Researcher: The target is a universal stress protein family protein from Allokutzneria.

Target sequence: MPATAVVRVPEPRTGTRRPCARVVVGIDGSYWSDMALTWAARHASRTDADLRIVSRQDPNPLPGLLAASTGSRLLVLGCRGDQHRAFGLGALVLPVAGSARCDTLVVRGRWHAIAGHQGLVTAIINGGNQDTAVLRAANRIAKVYGSALRVHTRSDGNALDAVFRATDSDILVVARGDAARCGTVTRFALHHAPCPVLVVRQR

Starting nanobody sequence: QVQLVESGGGLVQAGGSLRLSCAASGFAIKYFMMAWYRQAPGKEREWVAAITSLQGYAKYADSVKGRFTISRDNAKNTVYLQMNSLKPEDTAVYYCYVKTWRKYWGQGTQVTVSA

Predicted complex (target, then binder):
């Protein structure tokens, strides 16, 4: 696989509208990077966006991924690399989710959720200044797939329990948190969510 | 314009083998997870096997693990299901499946396993 490639996925529809958005996916030959590629290719096709593939060529691919996120709609990663590392997060997930110049979608969890078969997007908000960005991103992605949107607020109970129990969701949407690294709920979701996690960049 | 066309079904005795093919057009299979499903008469369609995109990691339903092998040939844009040690319980219409921006199903190919 070349280090960087831009590919056209199947034409999603006819029309004169030119794609002005880009979906970036990082791959490293692992199972989870294959899952991330499929998720990203499906999303790019559905949203009439270009797909940019960034292959791991350097020992430290982080600068390349962050550079690719500039001007992009979405950056997509698998939750971990080598299949032999069945537990934990890949070393790039938290740095990328915390520093990317666009929202980050981390592919993890059950196959049915990754395939988008359940028809539900869940957003977690906490009454803070990031709620608007989370709700906008969640509403947009639910509309892309024709999914229902469920919003979990502080009055609905413990946010960590909501993450753990989101088995009926195709995507869990959370705020990035502080500028240096992901917040507590987001780190928990990235480790434990039963579905892909969309980490929403604060403007 | 996405199409999936299955072939290779037929009648076979228990213990026999069949190889199903799914020829895809309108998209490049190398970027998408591909799957096989089956539907026995009067039953719901059930998942059988899936193969991931570039590297082609395979997954199987417990009922077929060790007997069936999914594979792909990206140059021919074709997915295969090698079915060995067939049982009467494997009798079903087998469907190729992909989700790109929409869900697409093939027309199906009948597999009948006689005792």
């Amino acid at each position: 696989m070349p280090a960087t490639a831009v590919v056209r996925v199947p034409e999603p529809r006819t029309g004169t509208r030119r794609p002005c958005a880009r979906v970036v996916v990082g791959i490293d030959g692992s199972y989870w990077s294959d899952m991330a590629l499929t998720w990203a290719a499906r999303h790019a096709s559905r949203t009439d966006a270009d797909l940019r593939i960034v292959s791991r060529q350097d020992p430290n691919p982080l600068p390349g991924l962050l550079a690719a996120s500039t001007g992009s709609r979405l950056l997509v990663l698998g939750c971990r690399g080598d299949q032999h590392r069945a537990f934990g997060l890949g070393a790039l997930v938290l740095p990328v989710a915390g520093s990317a110049r666009c929202d980050t979608l981390v592919v993890r969890g059950r196959w049915h959720a990754i395939a988008g078969h359940q028809g539900l997007v869940t957003a977690i908000i906490n009454g803070g200044n990031q709620d608007t960005a989370v709700l906008r991103a969640a509403n947009r992605i639910a509309k892309v797939y024709g999914s229902a949107l469920r919003v979990h607020t502080r009055s609905d109970g413990n946010a960590l329990d909501a993450v753990f129990r989101a088995t009926d969701s195709d995507i869990l949407v959370v705020a990035r948190g502080d500028a240096a690294r992901c917040g507590t709920v987001t780190r928990f979701a990235l480790h434990h969510a039963p579905c892909p996690v969309l980490v929403v960049r604060q403007r | 314009q996405v199409q999936l066309v299955e072939s290779g079904g037929g009648l076979v005795q228990a213990g026999g083998s069949l190889r199903l093919s799914c020829a895809a057009s309108g998209f490049a299979i190398k970027y998408f997870m591909m799957a096989w499903y089956r539907q026995a008469p009067g039953k719901e369609r059930e998942w059988v096997a899936a193969i991931t995109s570039l590297q082609g990691y395979a997954k199987y339903a417990d009922s077929v693990k060790g007997r069936f092998t999914i594979s792909r040939d990206n140059a021919k844009n074709t997915v295969y299901l090698q079915m060995n040690s067939l049982k009467p319980e494997d009798t079903a219409v087998y469907y190729c499946y992909v989700k790109t921006w929409r869900k697409y199903w093939g027309q199906g190919t009948q597999v009948t396993v006689s005792a």

Modeller: Every structure and effect on binding here is computed from a predicted interface, not measured.

Researcher: The first step changes the binder's F to L at position 27 and S to G at position 53. What happens?

Modeller: F27, in CDR1, grazes target P10, while S53, in CDR2, hydrogen-bonds to the backbone of target D34. The pair is expected to reduce affinity sharply. The variant has no reliable placement on the target, so contacts cannot show which substitution is responsible.

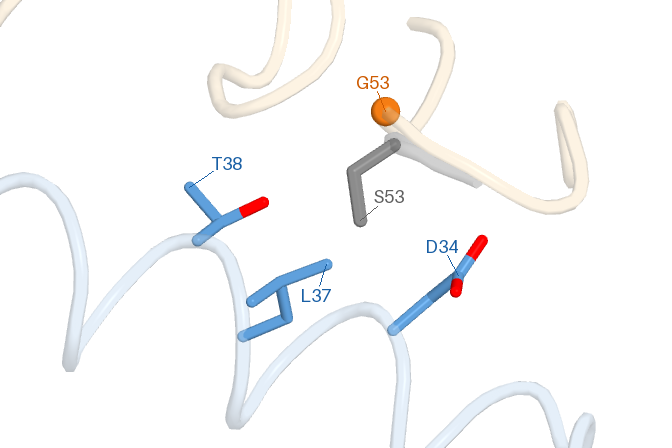
S to G at position 53 near target D34, L37 and T38, with the old side chain gray, the new one orange and target residues blue. In every panel, a dashed line is a polar contact in that particular model; a bond that most other predictions lack is treated as absent in the text.

Researcher: What about G to V at position 26 with T to D at position 100?

Modeller: G26 in CDR1 lightly contacts target P10, and T100 in CDR3 just reaches target R42. The calculation strongly disfavors this variant, leaving its binding geometry uncertain. Such slight contacts do not explain the loss.

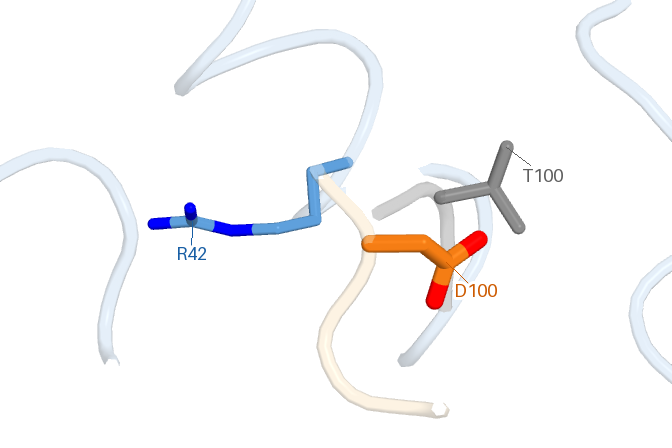
T to D at position 100 beside target R42, overlaid on the reference pose.

Researcher: And M to P at position 33 with W to N at position 101?

Modeller: M33 in CDR1 rests against target M35 and W111, and W101 in CDR3 against target P12, S45 and R46. Their backbones hydrogen-bond to target T38 and R46, respectively. The change is computed to be highly unfavorable, and no dependable complex emerges. Proline restricts the backbone and lacks an amide hydrogen, which might disturb the bond to T38, but its effect is not isolated.

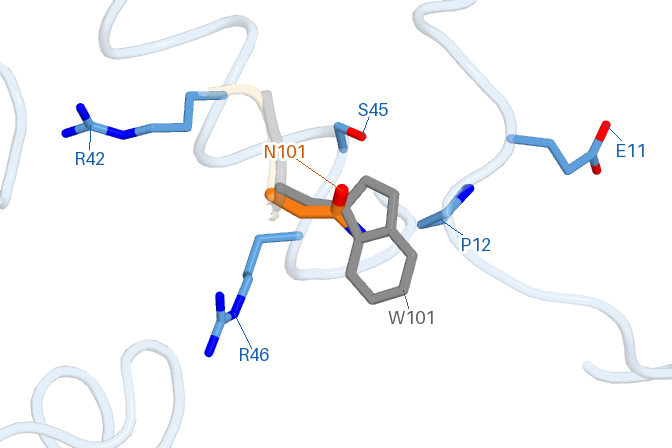
W to N at position 101 near target P12, S45 and R46, overlaid on the reference pose.

Researcher: Within CDR2, how do S to Q at position 53 and L to Y at position 54 fare?

Modeller: S53 bonds to the target's D34 backbone, and L54 lies against target M1 and L37. These substitutions are expected to reduce affinity greatly. The new contacts are uncertain, though enlarging adjacent residues could crowd the loop against the target helix.

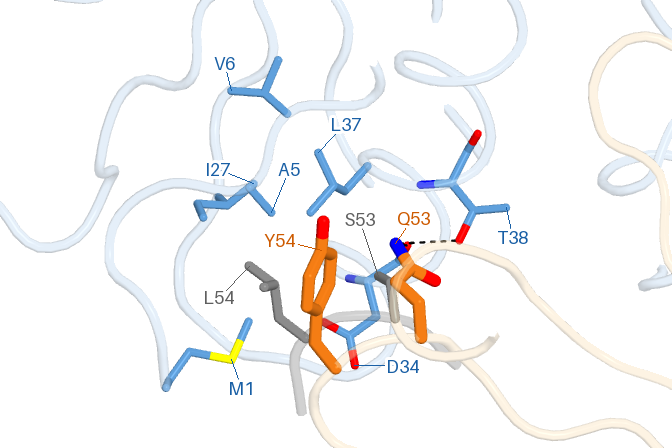
S to Q at position 53 and L to Y at position 54, near target M1, D34 and L37.

Researcher: Take M to I at position 33 and Q to G at position 55.

Modeller: M33 meets target M35, T38 and W111. Q55 in CDR2 touches target G29 and D34, with its backbone bonded to D34. This step is heavily disfavored by the calculation and yields no trustworthy arrangement. Isoleucine's branching near the backbone may fit poorly, or glycine may loosen CDR2.

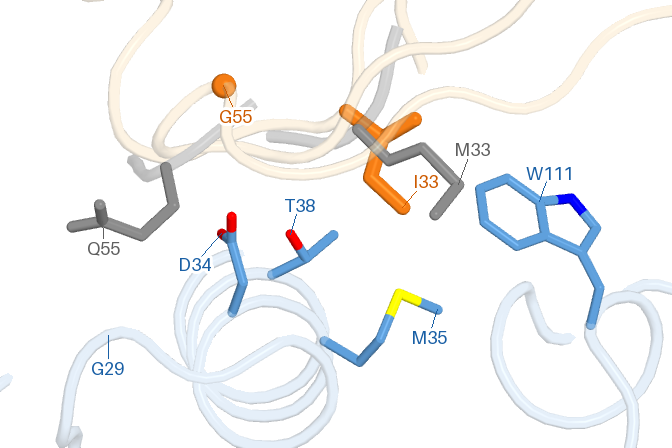
M to I at position 33 and Q to G at position 55, with target G29, D34, M35 and W111.

Researcher: What follows from Y to F at position 97 and T to S at position 100, both in CDR3?

Modeller: Y97 leans on target H117 and hydrogen-bonds to it, while T100 brushes target R42. Conservative as they are, the substitutions are computed to be very unfavorable. Phenylalanine lacks the hydroxyl for that bond, but without a reliable placement this is only a possible cause. The starting design remains the reference.

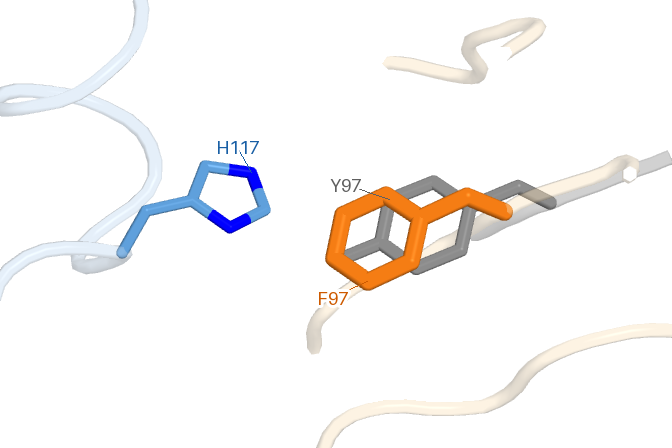
Y to F at position 97 beside target H117.

Researcher: Suppose S to G at position 53 comes with W to S at position 101.

Modeller: S53 bonds to the target's D34 backbone, and W101 covers target P12, S45 and R46. This combination is expected to enhance affinity, and both substitutions enter the reference.

G53 only skims target D34 and T38. S101 keeps the contact with S45 and the backbone bond to R46, and both it and binder T100 now hydrogen-bond to target E11. A small hydroxyl side chain may let CDR3 approach that carboxylate. G53 also appears in the first step, so its effect evidently depends on, or is outweighed by, its partner.

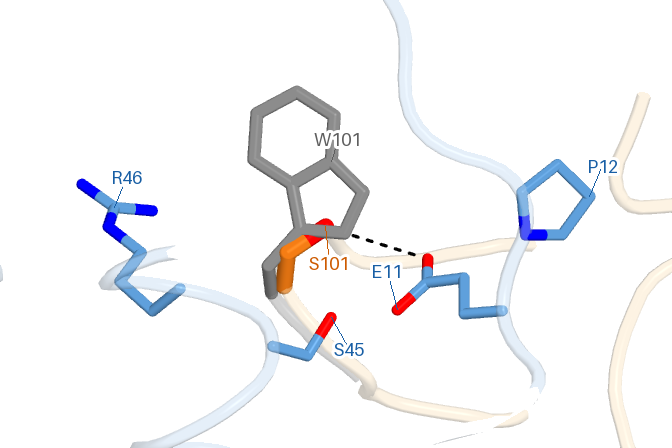
W to S at position 101 among target E11, P12, S45 and R46.

Researcher: From that reference, what do G to Q at position 26 and K to L at position 59 do?

Modeller: G26 has a glancing contact with target P10, as does K59 in CDR2 with target Y31. The calculation disfavors the pair by a wide margin, with no clear docking geometry to explain why. Both variants replacing G26 fare badly, hinting that CDR1 needs glycine's flexibility, though neither changes it alone.

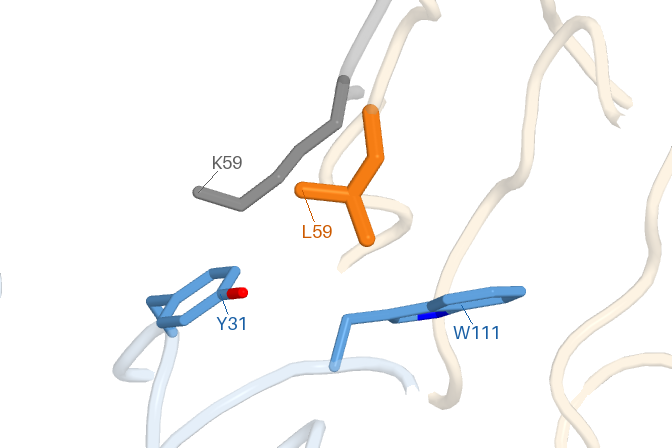
K to L at position 59 near target Y31 and W111.

Researcher: How about A to T at position 28 and M to V at position 33, in CDR1?

Modeller: A28 grazes target P10. M33 contacts target M35 and bonds through its backbone to target T38. The result is computed to be strongly unfavorable. Yet T28 settles against P10, and V33 meets target M35, T38 and W111, so the contacts do not account for the loss. Touching more residues need not mean fitting better.

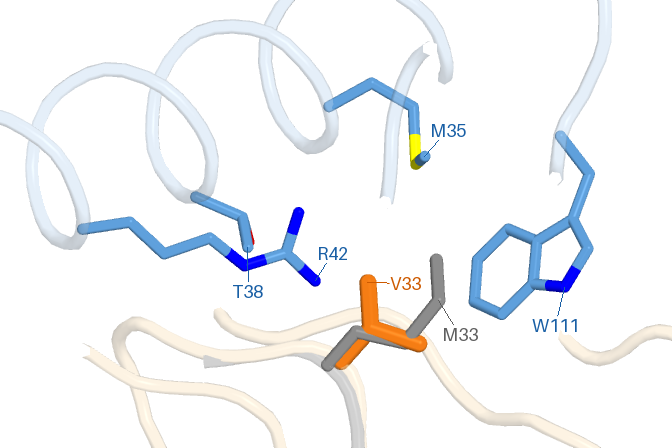
M to V at position 33 among target M35, T38 and W111.

Researcher: And Y to M at position 31 with T to H at position 52?

Modeller: Binder Y31 in CDR1 nestles against target V7, L37 and I53, its backbone bonded to T38. T52 in CDR2 touches the target's own Y31 and hydrogen-bonds to target D34. This step is expected to reduce affinity severely, and the binder's position becomes uncertain. Losing an aromatic ring from a hydrophobic patch could contribute, as could putting histidine in threonine's smaller space.

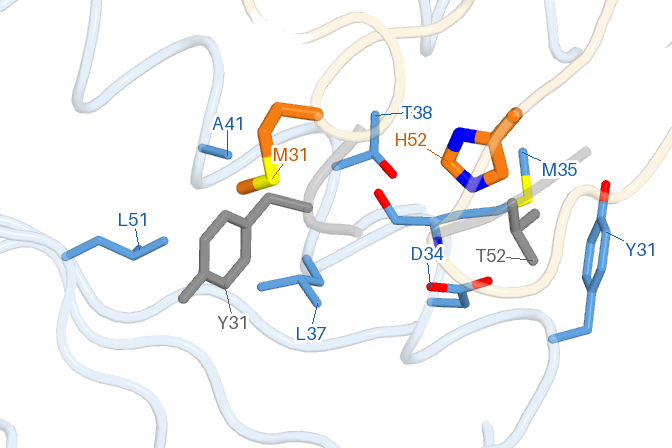
Y to M at position 31 and T to H at position 52, near target Y31, D34, L37 and T38.

Researcher: Consider L to F at position 54 and K to P at position 103.

Modeller: L54 contacts target L37 and makes a backbone bond to target D34. K103 in CDR3 scarcely reaches target H117. The pair is favored by the calculation and is carried forward.

F54 spans target M1, I27 and L37, suggesting that its larger ring fills this hydrophobic patch better. P103 has no persistent target contact, but could stiffen CDR3, so the credit cannot be assigned to either alone.

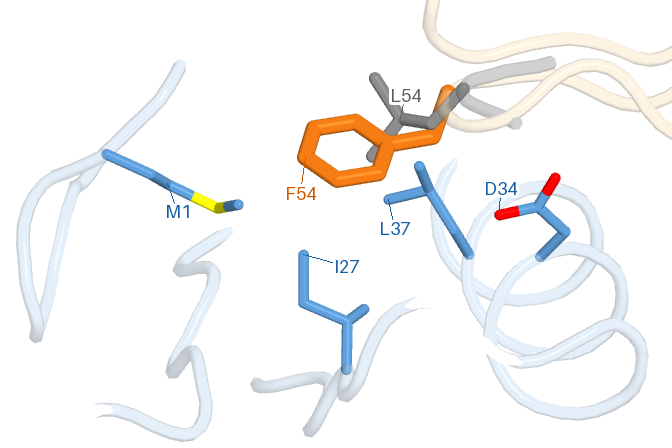
L to F at position 54 with target M1, I27, D34 and L37.

Researcher: What comes of Y to F at position 31 and F to W at position 32?

Modeller: Binder Y31 still sits against target V7, L37 and I53, and its neighbor F32 against target V9, A41 and R42. The calculation strongly disfavors the change.

F31 trades I53 for target P10, while W32 keeps the same partners. Binder S101 gains a backbone bond to target E11, but hydrogen bonds from binder M33 to target T38 and binder Y104 to E11 disappear. The altered rings may shift the surrounding loops.

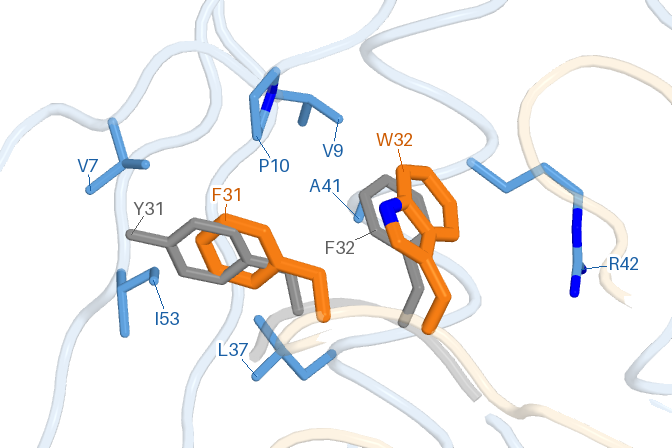
Y to F at position 31 and F to W at position 32, near target V7, P10, L37 and R42.

Researcher: How does the binder respond to Q to R at position 55 and K to D at position 99?

Modeller: Q55 lies against target G29 and D34. K99 in CDR3 bonds through its backbone to target R42 and also hydrogen-bonds to the backbone of target A115. The substitutions are computed to be favorable, and the reference takes both.

R55 forms a salt bridge with D34 and a hydrogen bond to G29's backbone. D99 forms salt bridges with target R42 and R46. Packing shifts elsewhere: binder A50 gains target W111 and binder T52 gains target M35, while binder Y31 loses target I53 and its bond to T38. Matching charges at both sites plausibly outweighs the losses.

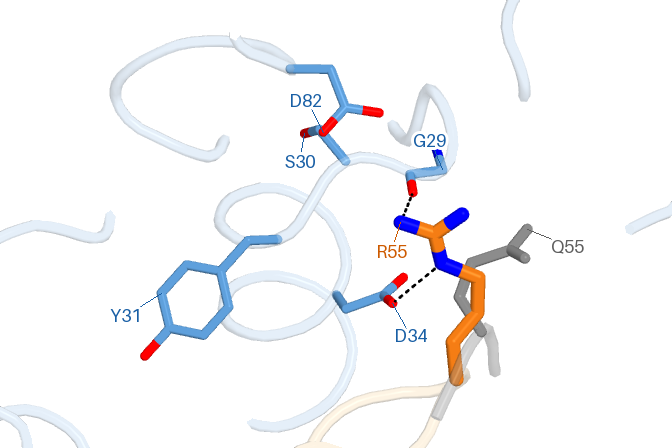
Q to R at position 55 near target G29, S30 and D34.

Researcher: What about F to V at position 27 with D to G at position 99?

Modeller: F27 now rests on target P10, and D99 pairs with target R42 and R46. This variant is expected to reduce affinity substantially.

V27 only brushes P10, and G99 hardly reaches R42. Binder R55 also loses its salt bridge to target D34, although binder T52 and F54 gain hydrogen bonds there. Lost charge pairing and thinner packing are both likely contributors.

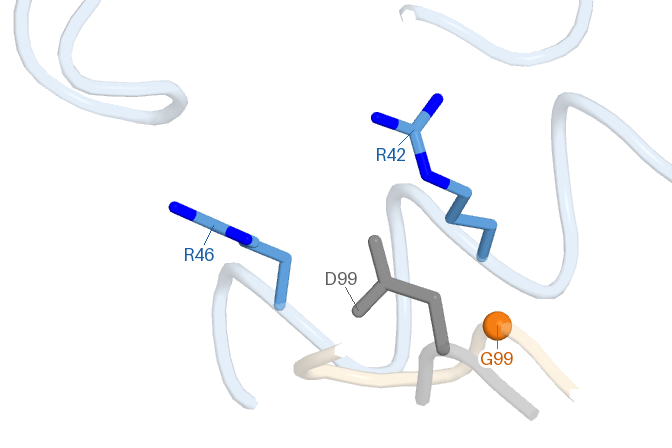
D to G at position 99 beside target R42 and R46.

Researcher: And T to K at position 52 with S to W at position 101?

Modeller: T52 contacts target M35, and S101 hydrogen-bonds to target E11. The pair is computed to be highly unfavorable, with no credible placement, so the reference stands. Lysine may be too long or too charged beside M35. Tryptophan is accommodated at position 101 in the starting design, but here it would remove the hydroxyl that bonds to E11.

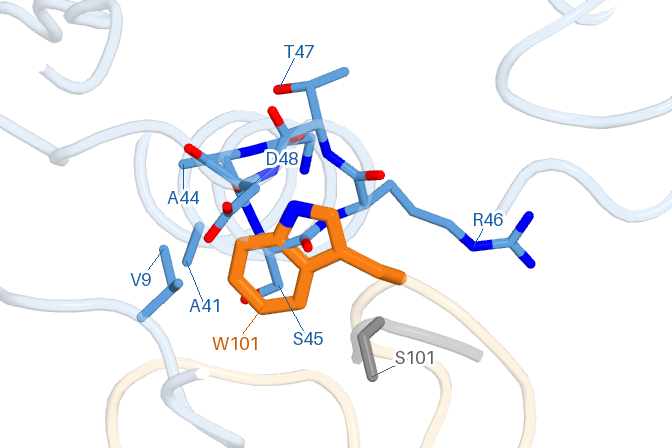
S to W at position 101 near target S45 and R46, overlaid on the reference pose.

Researcher: Which design ranks highest overall?

Modeller: The one carrying G53, F54, R55, D99, S101 and P103, which together are expected to enhance affinity greatly over the start.

Its sequence: QVQLVESGGGLVQAGGSLRLSCAASGFAIKYFMMAWYRQAPGKEREWVAAITGFRGYAKYADSVKGRFTISRDNAKNTVYLQMNSLKPEDTAVYYCYVDTSRPYWGQGTQVTVSA

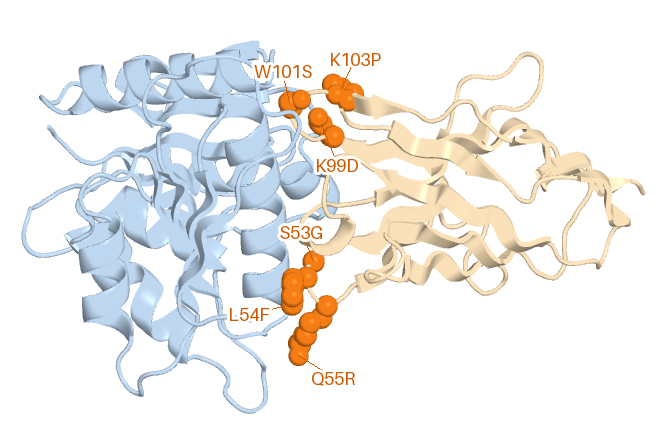
The whole final complex, with the target pale blue, the binder pale orange and side chains that differ from the start as orange spheres.

Researcher: What does this target want from a binder?

Modeller: The predictions favor complementary charges along the target helix: arginine at binder position 55 for target D34, and aspartate at 99 for target R42 and R46. They also favor aromatic packing, with binder Y31 on target V7 and L37, F32 on target A41 and R42, and F54 on target M1 and L37. Binder M33 supplies a flexible hydrophobic chain against target W111. Small residues complete the preferred binder: T52 by target M35, G53 by target T38, and S101 offering a hydroxyl to target E11.

The calculations argue against proline or beta-branched residues at binder position 33, bulk at 52, smaller side chains at 27, and replacing G26, Y31, F32, Y97 or T100, even where the swap looks mild. Because every step pairs substitutions, these preferences describe combinations more securely than single residues.